Editing an antibody Fv against ATP synthase subunit delta

The target is ATP synthase subunit delta from Flavobacteriales, possibly a single domain of it. Its site is mostly helical, with basic residues (lysine and arginine), polar side chains and a patch of leucines and aromatic rings.

Target sequence: MLTSKVAKRYAQGLLNFTKESGSTDAVFTEMGDMVKTIRNSKELQNFFASPVIDSKKKISIALEIFKGFSPVTQSLVQLIIKQGRESQIQNIAQEFVNKVNEMNGVQRITLTSATQLTEGNIESVLKSTPLINHDNKFDVKTIIDPAILGGYILRVGDQQIDASVKSKLGKLKKEFQLN

Starting Fv: VH: EVQLVQSGAEVKKPGASVKVSCKASGYDDDDYEVYWVRQAPGQGLEWIGEIDVELGITNFNEKFKSRATLTVDTSTSTAYLELSSLRSEDTAVYYCARIDEDFYWGQGTLVTVSS VL: DIQMTQSPSSLSASVGDRVTITCKASQNGLMIIAWFQQKPGKAPKGLIRSVSTLESGVPSRFSGSGSGTDFTLTISSLQPEDFATYYCQQDYGGIQTFGQGTKVEIK

Backbone model:
Amino acid sequence: MLTSKVAKRYAQGLLNFTKESGSTDAVFTEMGDMVKTIRNSKELQNFFASPVIDSKKKISIALEIFKGFSPVTQSLVQLIIKQGRESQIQNIAQEFVNKVNEMNGVQRITLTSATQLTEGNIESVLKSTPLINHDNKFDVKTIIDPAILGGYILRVGDQQIDASVKSKLGKLKKEFQLN
Amino acid sequence: EVQLVQSGAEVKKPGASVKVSCKASGYDDDDYEVYWVRQAPGQGLEWIGEIDVELGITNFNEKFKSRATLTVDTSTSTAYLELSSLRSEDTAVYYCARIDEDFYWGQGTLVTVSS
Amino acid sequence: DIQMTQSPSSLSASVGDRVTITCKASQNGLMIIAWFQQKPGKAPKGLIRSVSTLESGVPSRFSGSGSGTDFTLTISSLQPEDFATYYCQQDYGGIQTFGQGTKVEIK
């Protein structure tokens, strides 16, 4: 999902705050963990999206879920929920992680394949793509998704190359005017 | 670039309502917020409230919460502030401001409440 | 509710001076801080958003910083067009407030 303008503003404000307070590294780890926690829990996603749970109750439950996180992160969660933007918590956390990586000159790369790739396969894909600045350090995350049938999907920041077999089959359907 | 054009000056009696419009010129998406701010003569800026167009949520200064209504008509790119039960202390210039990447401010609408 | 207190309420300065305006929040917390410039009879103009991010077209002599309860607008070398009233604005927990303003006058 492309990052909303509101998520970018919150993430920049958080980055500026953590740089001034010296808490960037701790909050970076926590935002990464928050992204994973929300992404892997449909129940938590539904909880934040619920229109029937009032903001005070949402804050109480969210602070319990993230009780091990720093006061800065707990304050962020309260701020977002009080403003009615809890549907954006995952996006805000992800955008903060992206901004810290950009500041440190680290390119985050997600490589999805149908079967596990070797280090040689991964290196070959990364070497051949125009999306990567090879002067930067890389943080490569691999995902195995058999549903793409073969090939790969490469994501770098907001950009993506979809070289999957699933996508190629979809293009063939359109060429035979199935639409 | 977004430009905000507000409705004209209004003169109201105590107890009446006023509805100030704020039209954005140019096409935009719904991923923005509209802020409403007022400034009484010789005074500083006072936040009234905000509306997040994409999410459809509002937040108000408690002082105005019972009397203010914020709406947006996305088909015309026009935001509205309605303030009811007007008092003489509501005399002010009312501004809309829109946050996209930067802040954009309307020209202001003078509302005069006189007994 | 959070109160924002600007300091000083007014100042006199000469062209070329370094000017510092502070905003103090009544409570600690994460804040989205903006700074605005307003000239008499005009709408406010955005300078700084998100504590330290310079808005488009704003000269680089303007900068913002701060954390906790203390936030600062700095003009590194005052220019004739910078004589105005400056406001900080915070957004915390769905409540937004402006500081009372700081008038910067020619000495």

Binder residues carry H: for the heavy chain or L: for the light chain, and target residues have no prefix. Numbering is sequential along each chain, not by an antibody scheme. Every structure and effect here is computed, and none has experimental confirmation.

1. Relative to the starting design, L:L30→P appears to compromise predicted binding. In CDR-L1, leucine rests against L14, F17 and L76. Proline meets G13 and L79 instead, the Fv shifts, and hydrogen bonds from H:D31 and H:N59 to the target backbone disappear. New contacts elsewhere do not compensate, which suggests that the hydrophobic patch needs leucine's reach.

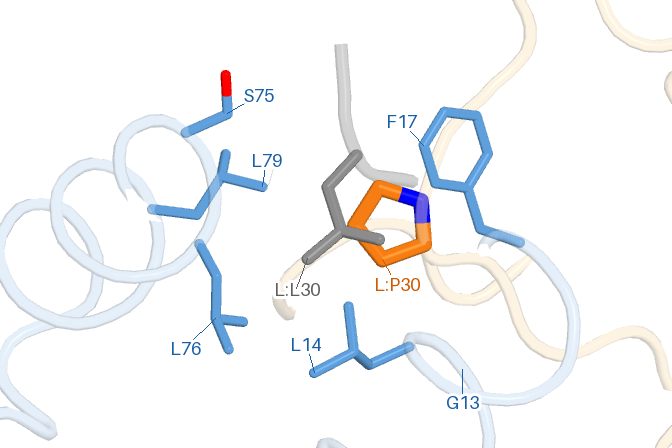
L:L30→P near L14, F17 and L76, with the old side chain gray, the new one orange and target residues blue. Only one of the repeated predictions is pictured each time, with dashes for its possible hydrogen bonds; the discussion ignores those that don't recur across predictions.

2. Relative to the running best, H:E33→A makes the modelled interaction much weaker. This CDR-H1 glutamate forms salt bridges with both R9 and R85. With alanine, the Fv has no reliable placement, probably because a methyl group offers neither arginine a countercharge.

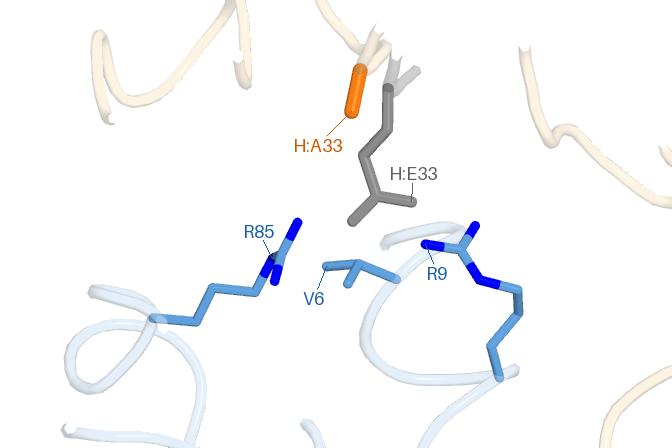
H:E33→A laid onto the earlier design's pose, near V6, R9 and R85.

3. The H:L55→V substitution reduces predicted affinity. Leucine in CDR-H2 lies against R85 and Q88. The valine design's pose is uncertain, so its contacts cannot be read, but a shorter side chain plausibly falls short of that surface.

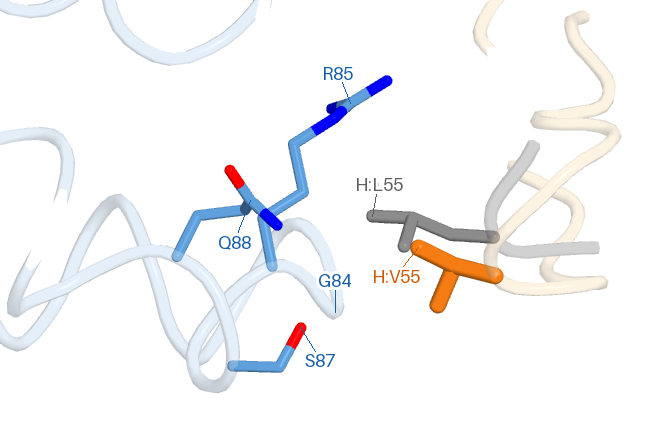
H:L55→V near R85 and Q88.

4. With L:Y92→W, computed affinity will probably stay put. Tyrosine in CDR-L3 contacts L79, and the larger tryptophan also reaches Y10, L14 and L76. The broader contact brings no clear gain, so the starting design remains the running best.

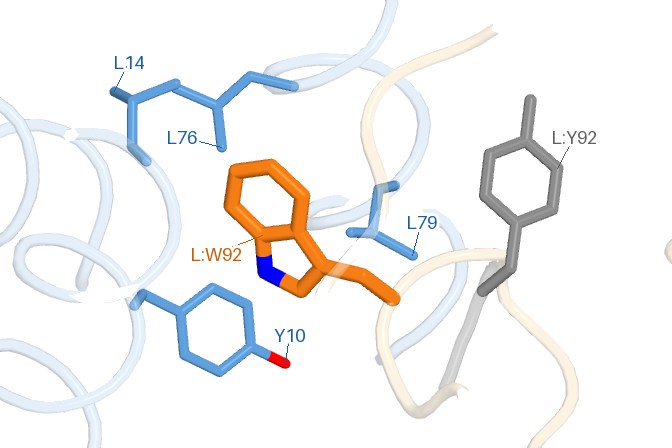
L:Y92→W beside Y10, L14, L76 and L79.

5. In the prediction, H:D52→Y appears to compromise binding severely. The CDR-H2 aspartate pairs with R85, whereas the tyrosine design yields no trustworthy pose. Lost charge and added bulk could both contribute, and this edit does not separate them.

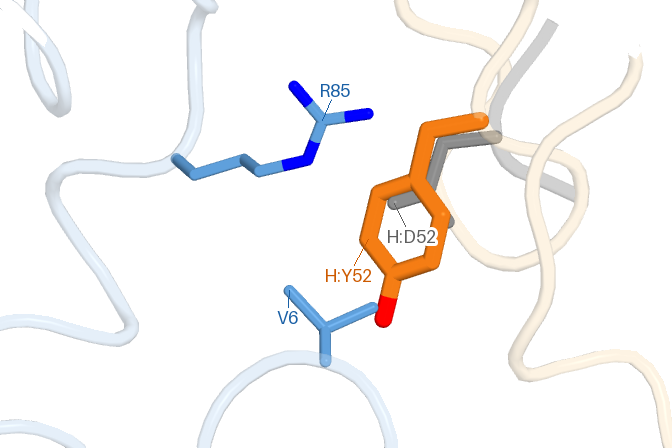
H:D52→Y near V6 and R85.

6. Relative to the running best, L:G94→A makes the modelled interaction stronger. Glycine in CDR-L3 only grazes K82 and Q83, while alanine settles against K82. Elsewhere, H:D100 gains a backbone hydrogen bond with R9, L:Y92 also hydrogen-bonds to R9, and L:S67 meets S21. The methyl group may fill a small gap and steady the loop. This edit is carried forward in the new running best.

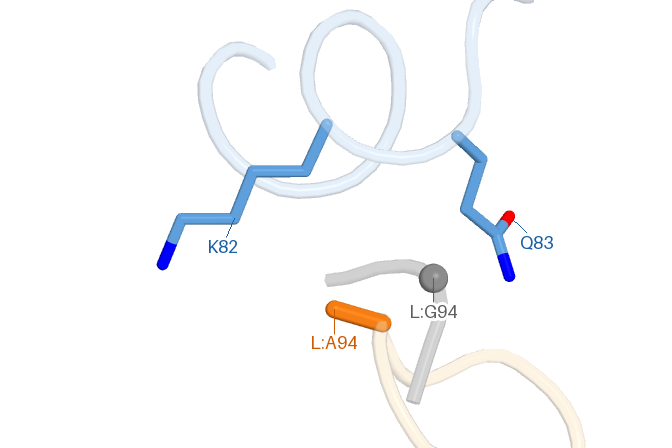
L:G94→A beside K82 and Q83.

7. The H:E33→D substitution lowers predicted affinity. Aspartate keeps the salt bridges with R9 and R85, but H:L55 loses R85, and the backbone hydrogen bonds between H:D100 and R9 and between L:G66 and E20 go. A shorter acid may reach the arginines only at its neighbors' expense. Taken with design 2, this suggests that both charge and length matter.

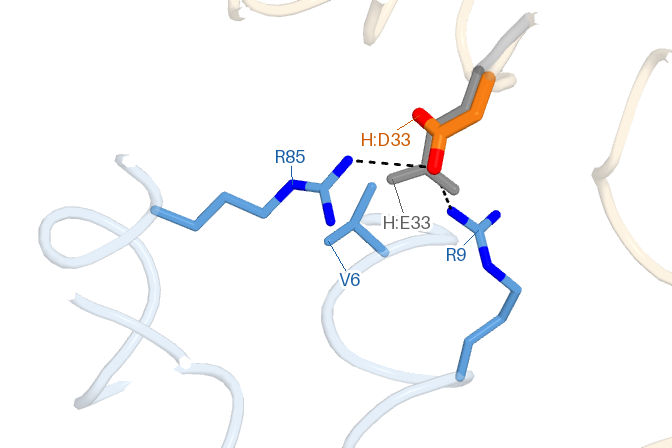
H:E33→D near R9 and R85.

8. With H:N59→S, computed affinity will probably fall sharply. This CDR-H2 asparagine lies against Q83 and hydrogen-bonds to its backbone. The serine design cannot be placed with confidence. Serine is also polar, but may be too short to make that bond.

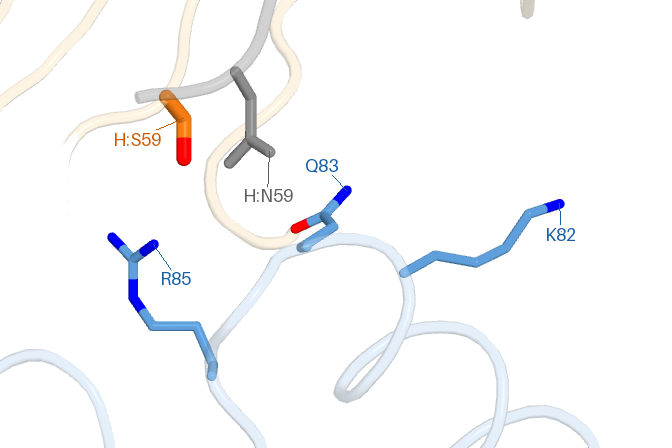
H:N59→S near K82, Q83 and R85.

9. In the prediction, L:S52→D appears to weaken binding greatly. Serine in CDR-L2 hydrogen-bonds to N16, while aspartate holds no consistent contact. The Fv shifts and gains contacts with K5, V6 and R9, but H:D52 and H:L55 lose their packing against R85, and H:N59 loses its bond to Q83. The neutral N16 seems better served by a hydroxyl than by a charge.

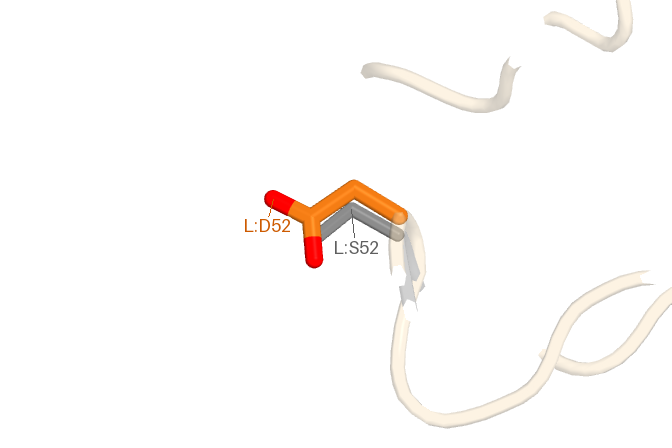
L:S52→D with the old binder laid onto the new pose, where no target residue is close enough to be drawn.

10. Relative to the running best, H:L55→K makes the modelled interaction weaker. Leucine covers R85 and Q88, but lysine only brushes Q88, and nearby H:I57 also loses R85. Lysine has the length, but its positive charge probably sits poorly beside an arginine.

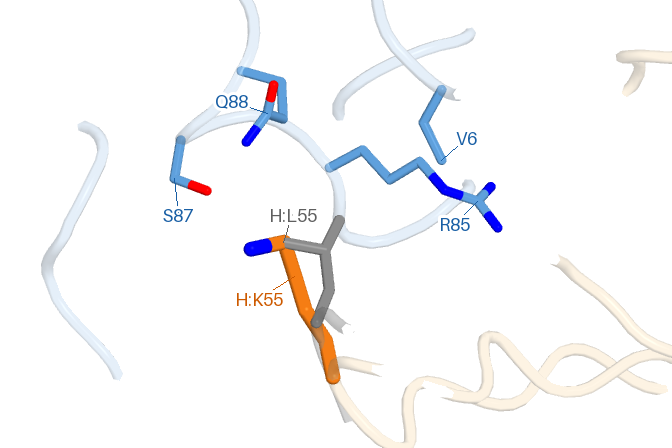
H:L55→K near R85 and Q88.

11. The L:Y92→P substitution enhances predicted affinity. In the running best, tyrosine contacts R9 and Y10 and hydrogen-bonds to R9. Proline keeps only Y10. The adjacent L:D91 now forms a salt bridge with R9, while H:D100 loses its backbone bond to that residue. Proline may clear room for the charge pair or shape the loop to favor it, which tryptophan in design 4 may not have done. The edit joins L:G94→A in the new running best.

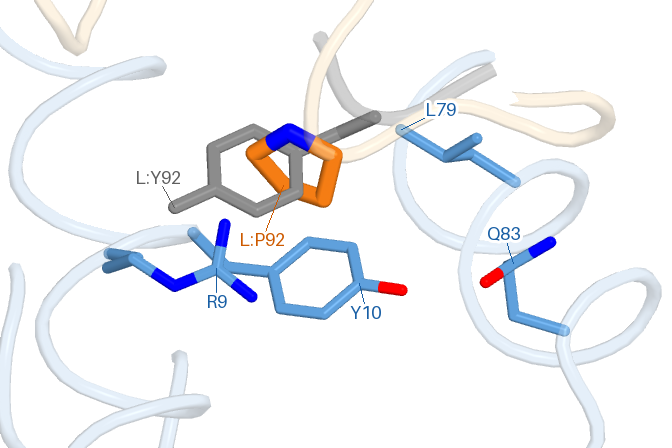
L:Y92→P near R9 and Y10.

12. With L:L30→D, computed affinity will probably drop steeply. Leucine here nestles against L14, F17 and L76 and makes a backbone hydrogen bond with S75. The aspartate design has no dependable pose. Burying a carboxylate among nonpolar side chains is costly, and, as with proline, leucine's fit is probably lost.

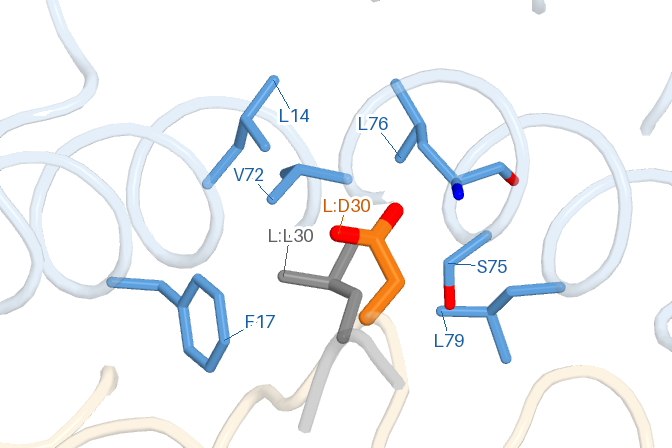
L:L30→D laid onto the earlier design's pose, near L14, F17 and L76.

13. In the prediction, H:L55→G appears to compromise binding badly. Glycine keeps no lasting contact where leucine met R85 and Q88. H:D52 loses its salt bridge with R85, H:I57 leaves R85 and H:D31 leaves S4, with only light-chain contacts to S75 and Q83 gained. Together with valine and lysine, this suggests that a sizeable nonpolar side chain helps hold R85 in place.

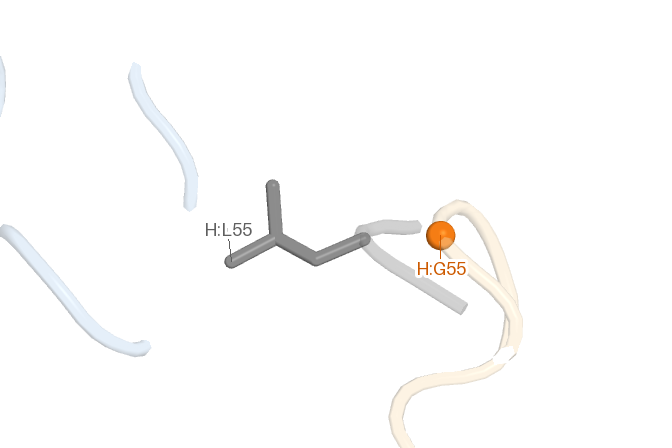
H:L55→G with the old binder laid onto the new pose, where no target residue is close enough to be drawn.

14. Relative to the running best, H:E50→Q makes the modelled interaction far weaker. The CDR-H2 glutamate forms a salt bridge with R85, which glutamine scarcely reaches. H:L55 and H:I57 also lose R85, L:S67 trades E20 for F17, and L:R49 comes close to the like-charged R9. Because glutamine is nearly the same shape as glutamate, lost charge is the likely cause.

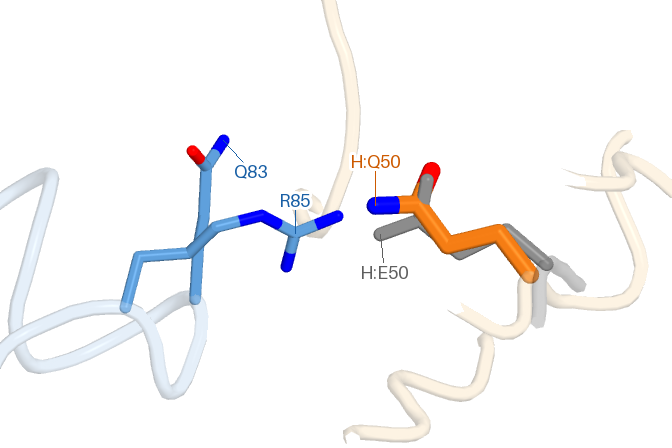
H:E50→Q near Q83 and R85.

15. The H:D31→Y substitution greatly reduces predicted affinity. The CDR-H1 aspartate sits against S4 and K5 and hydrogen-bonds to the K5 backbone. Tyrosine finds no stable partner, the salt bridge between L:D91 and R9 breaks, and H:N59 and L:G93 lose contacts with Q83. A small acid suits the exposed backbone amides at the start of a helix, and a bulky ring probably cannot take its place.

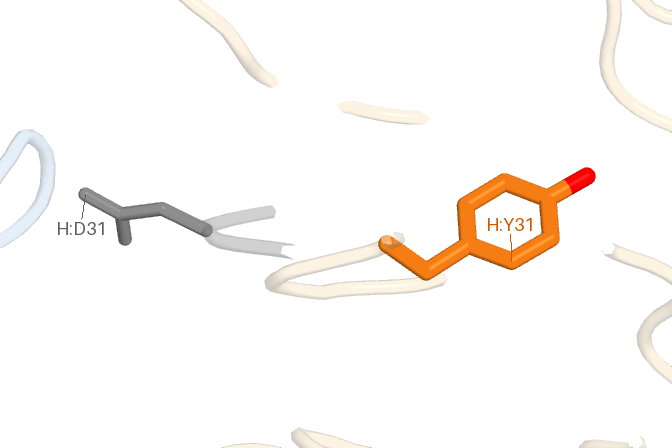
H:D31→Y with the old binder laid onto the new pose, where no target residue is close enough to be drawn.

The overall best is design 11, which carries L:G94→A and L:Y92→P. It is predicted to bind far better than the starting design, and its modelled interface is confident.

Final Fv: VH: EVQLVQSGAEVKKPGASVKVSCKASGYDDDDYEVYWVRQAPGQGLEWIGEIDVELGITNFNEKFKSRATLTVDTSTSTAYLELSSLRSEDTAVYYCARIDEDFYWGQGTLVTVSS VL: DIQMTQSPSSLSASVGDRVTITCKASQNGLMIIAWFQQKPGKAPKGLIRSVSTLESGVPSRFSGSGSGTDFTLTISSLQPEDFATYYCQQDPGAIQTFGQGTKVEIK

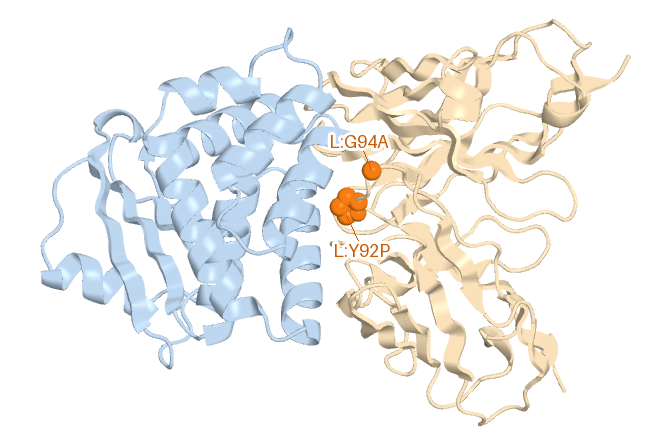
The whole final complex, with the target pale blue, the binder pale orange and the side chains that differ from the start as orange spheres.

The predictions favor a binder that surrounds this target's basic residues with well-placed acids. H:E33 spans R9 and R85, best as glutamate. H:E50 and H:D52 also pair with R85, and L:D91 with R9. H:D29 and H:D100 pair with K5, although those positions and L:D91 are not edited here.

They also favor leucine at L:30, against L14, F17 and L76, and at H:55, against R85 and Q88. Compact polar side chains supply the hydrogen bonds: H:D31 to the K5 backbone, H:N59 to the Q83 backbone and L:S52 to N16. In CDR-L3, proline at L:92 and alanine at L:94 are preferred.

The changes to avoid are neutralizing the acids around R85, putting tyrosine in place of H:D31 or H:D52, shortening H:E33, H:L55 or H:N59, and placing proline at L:30. Added charge is also disfavored on the hydrophobic patch and beside N16, as is positive charge next to R85.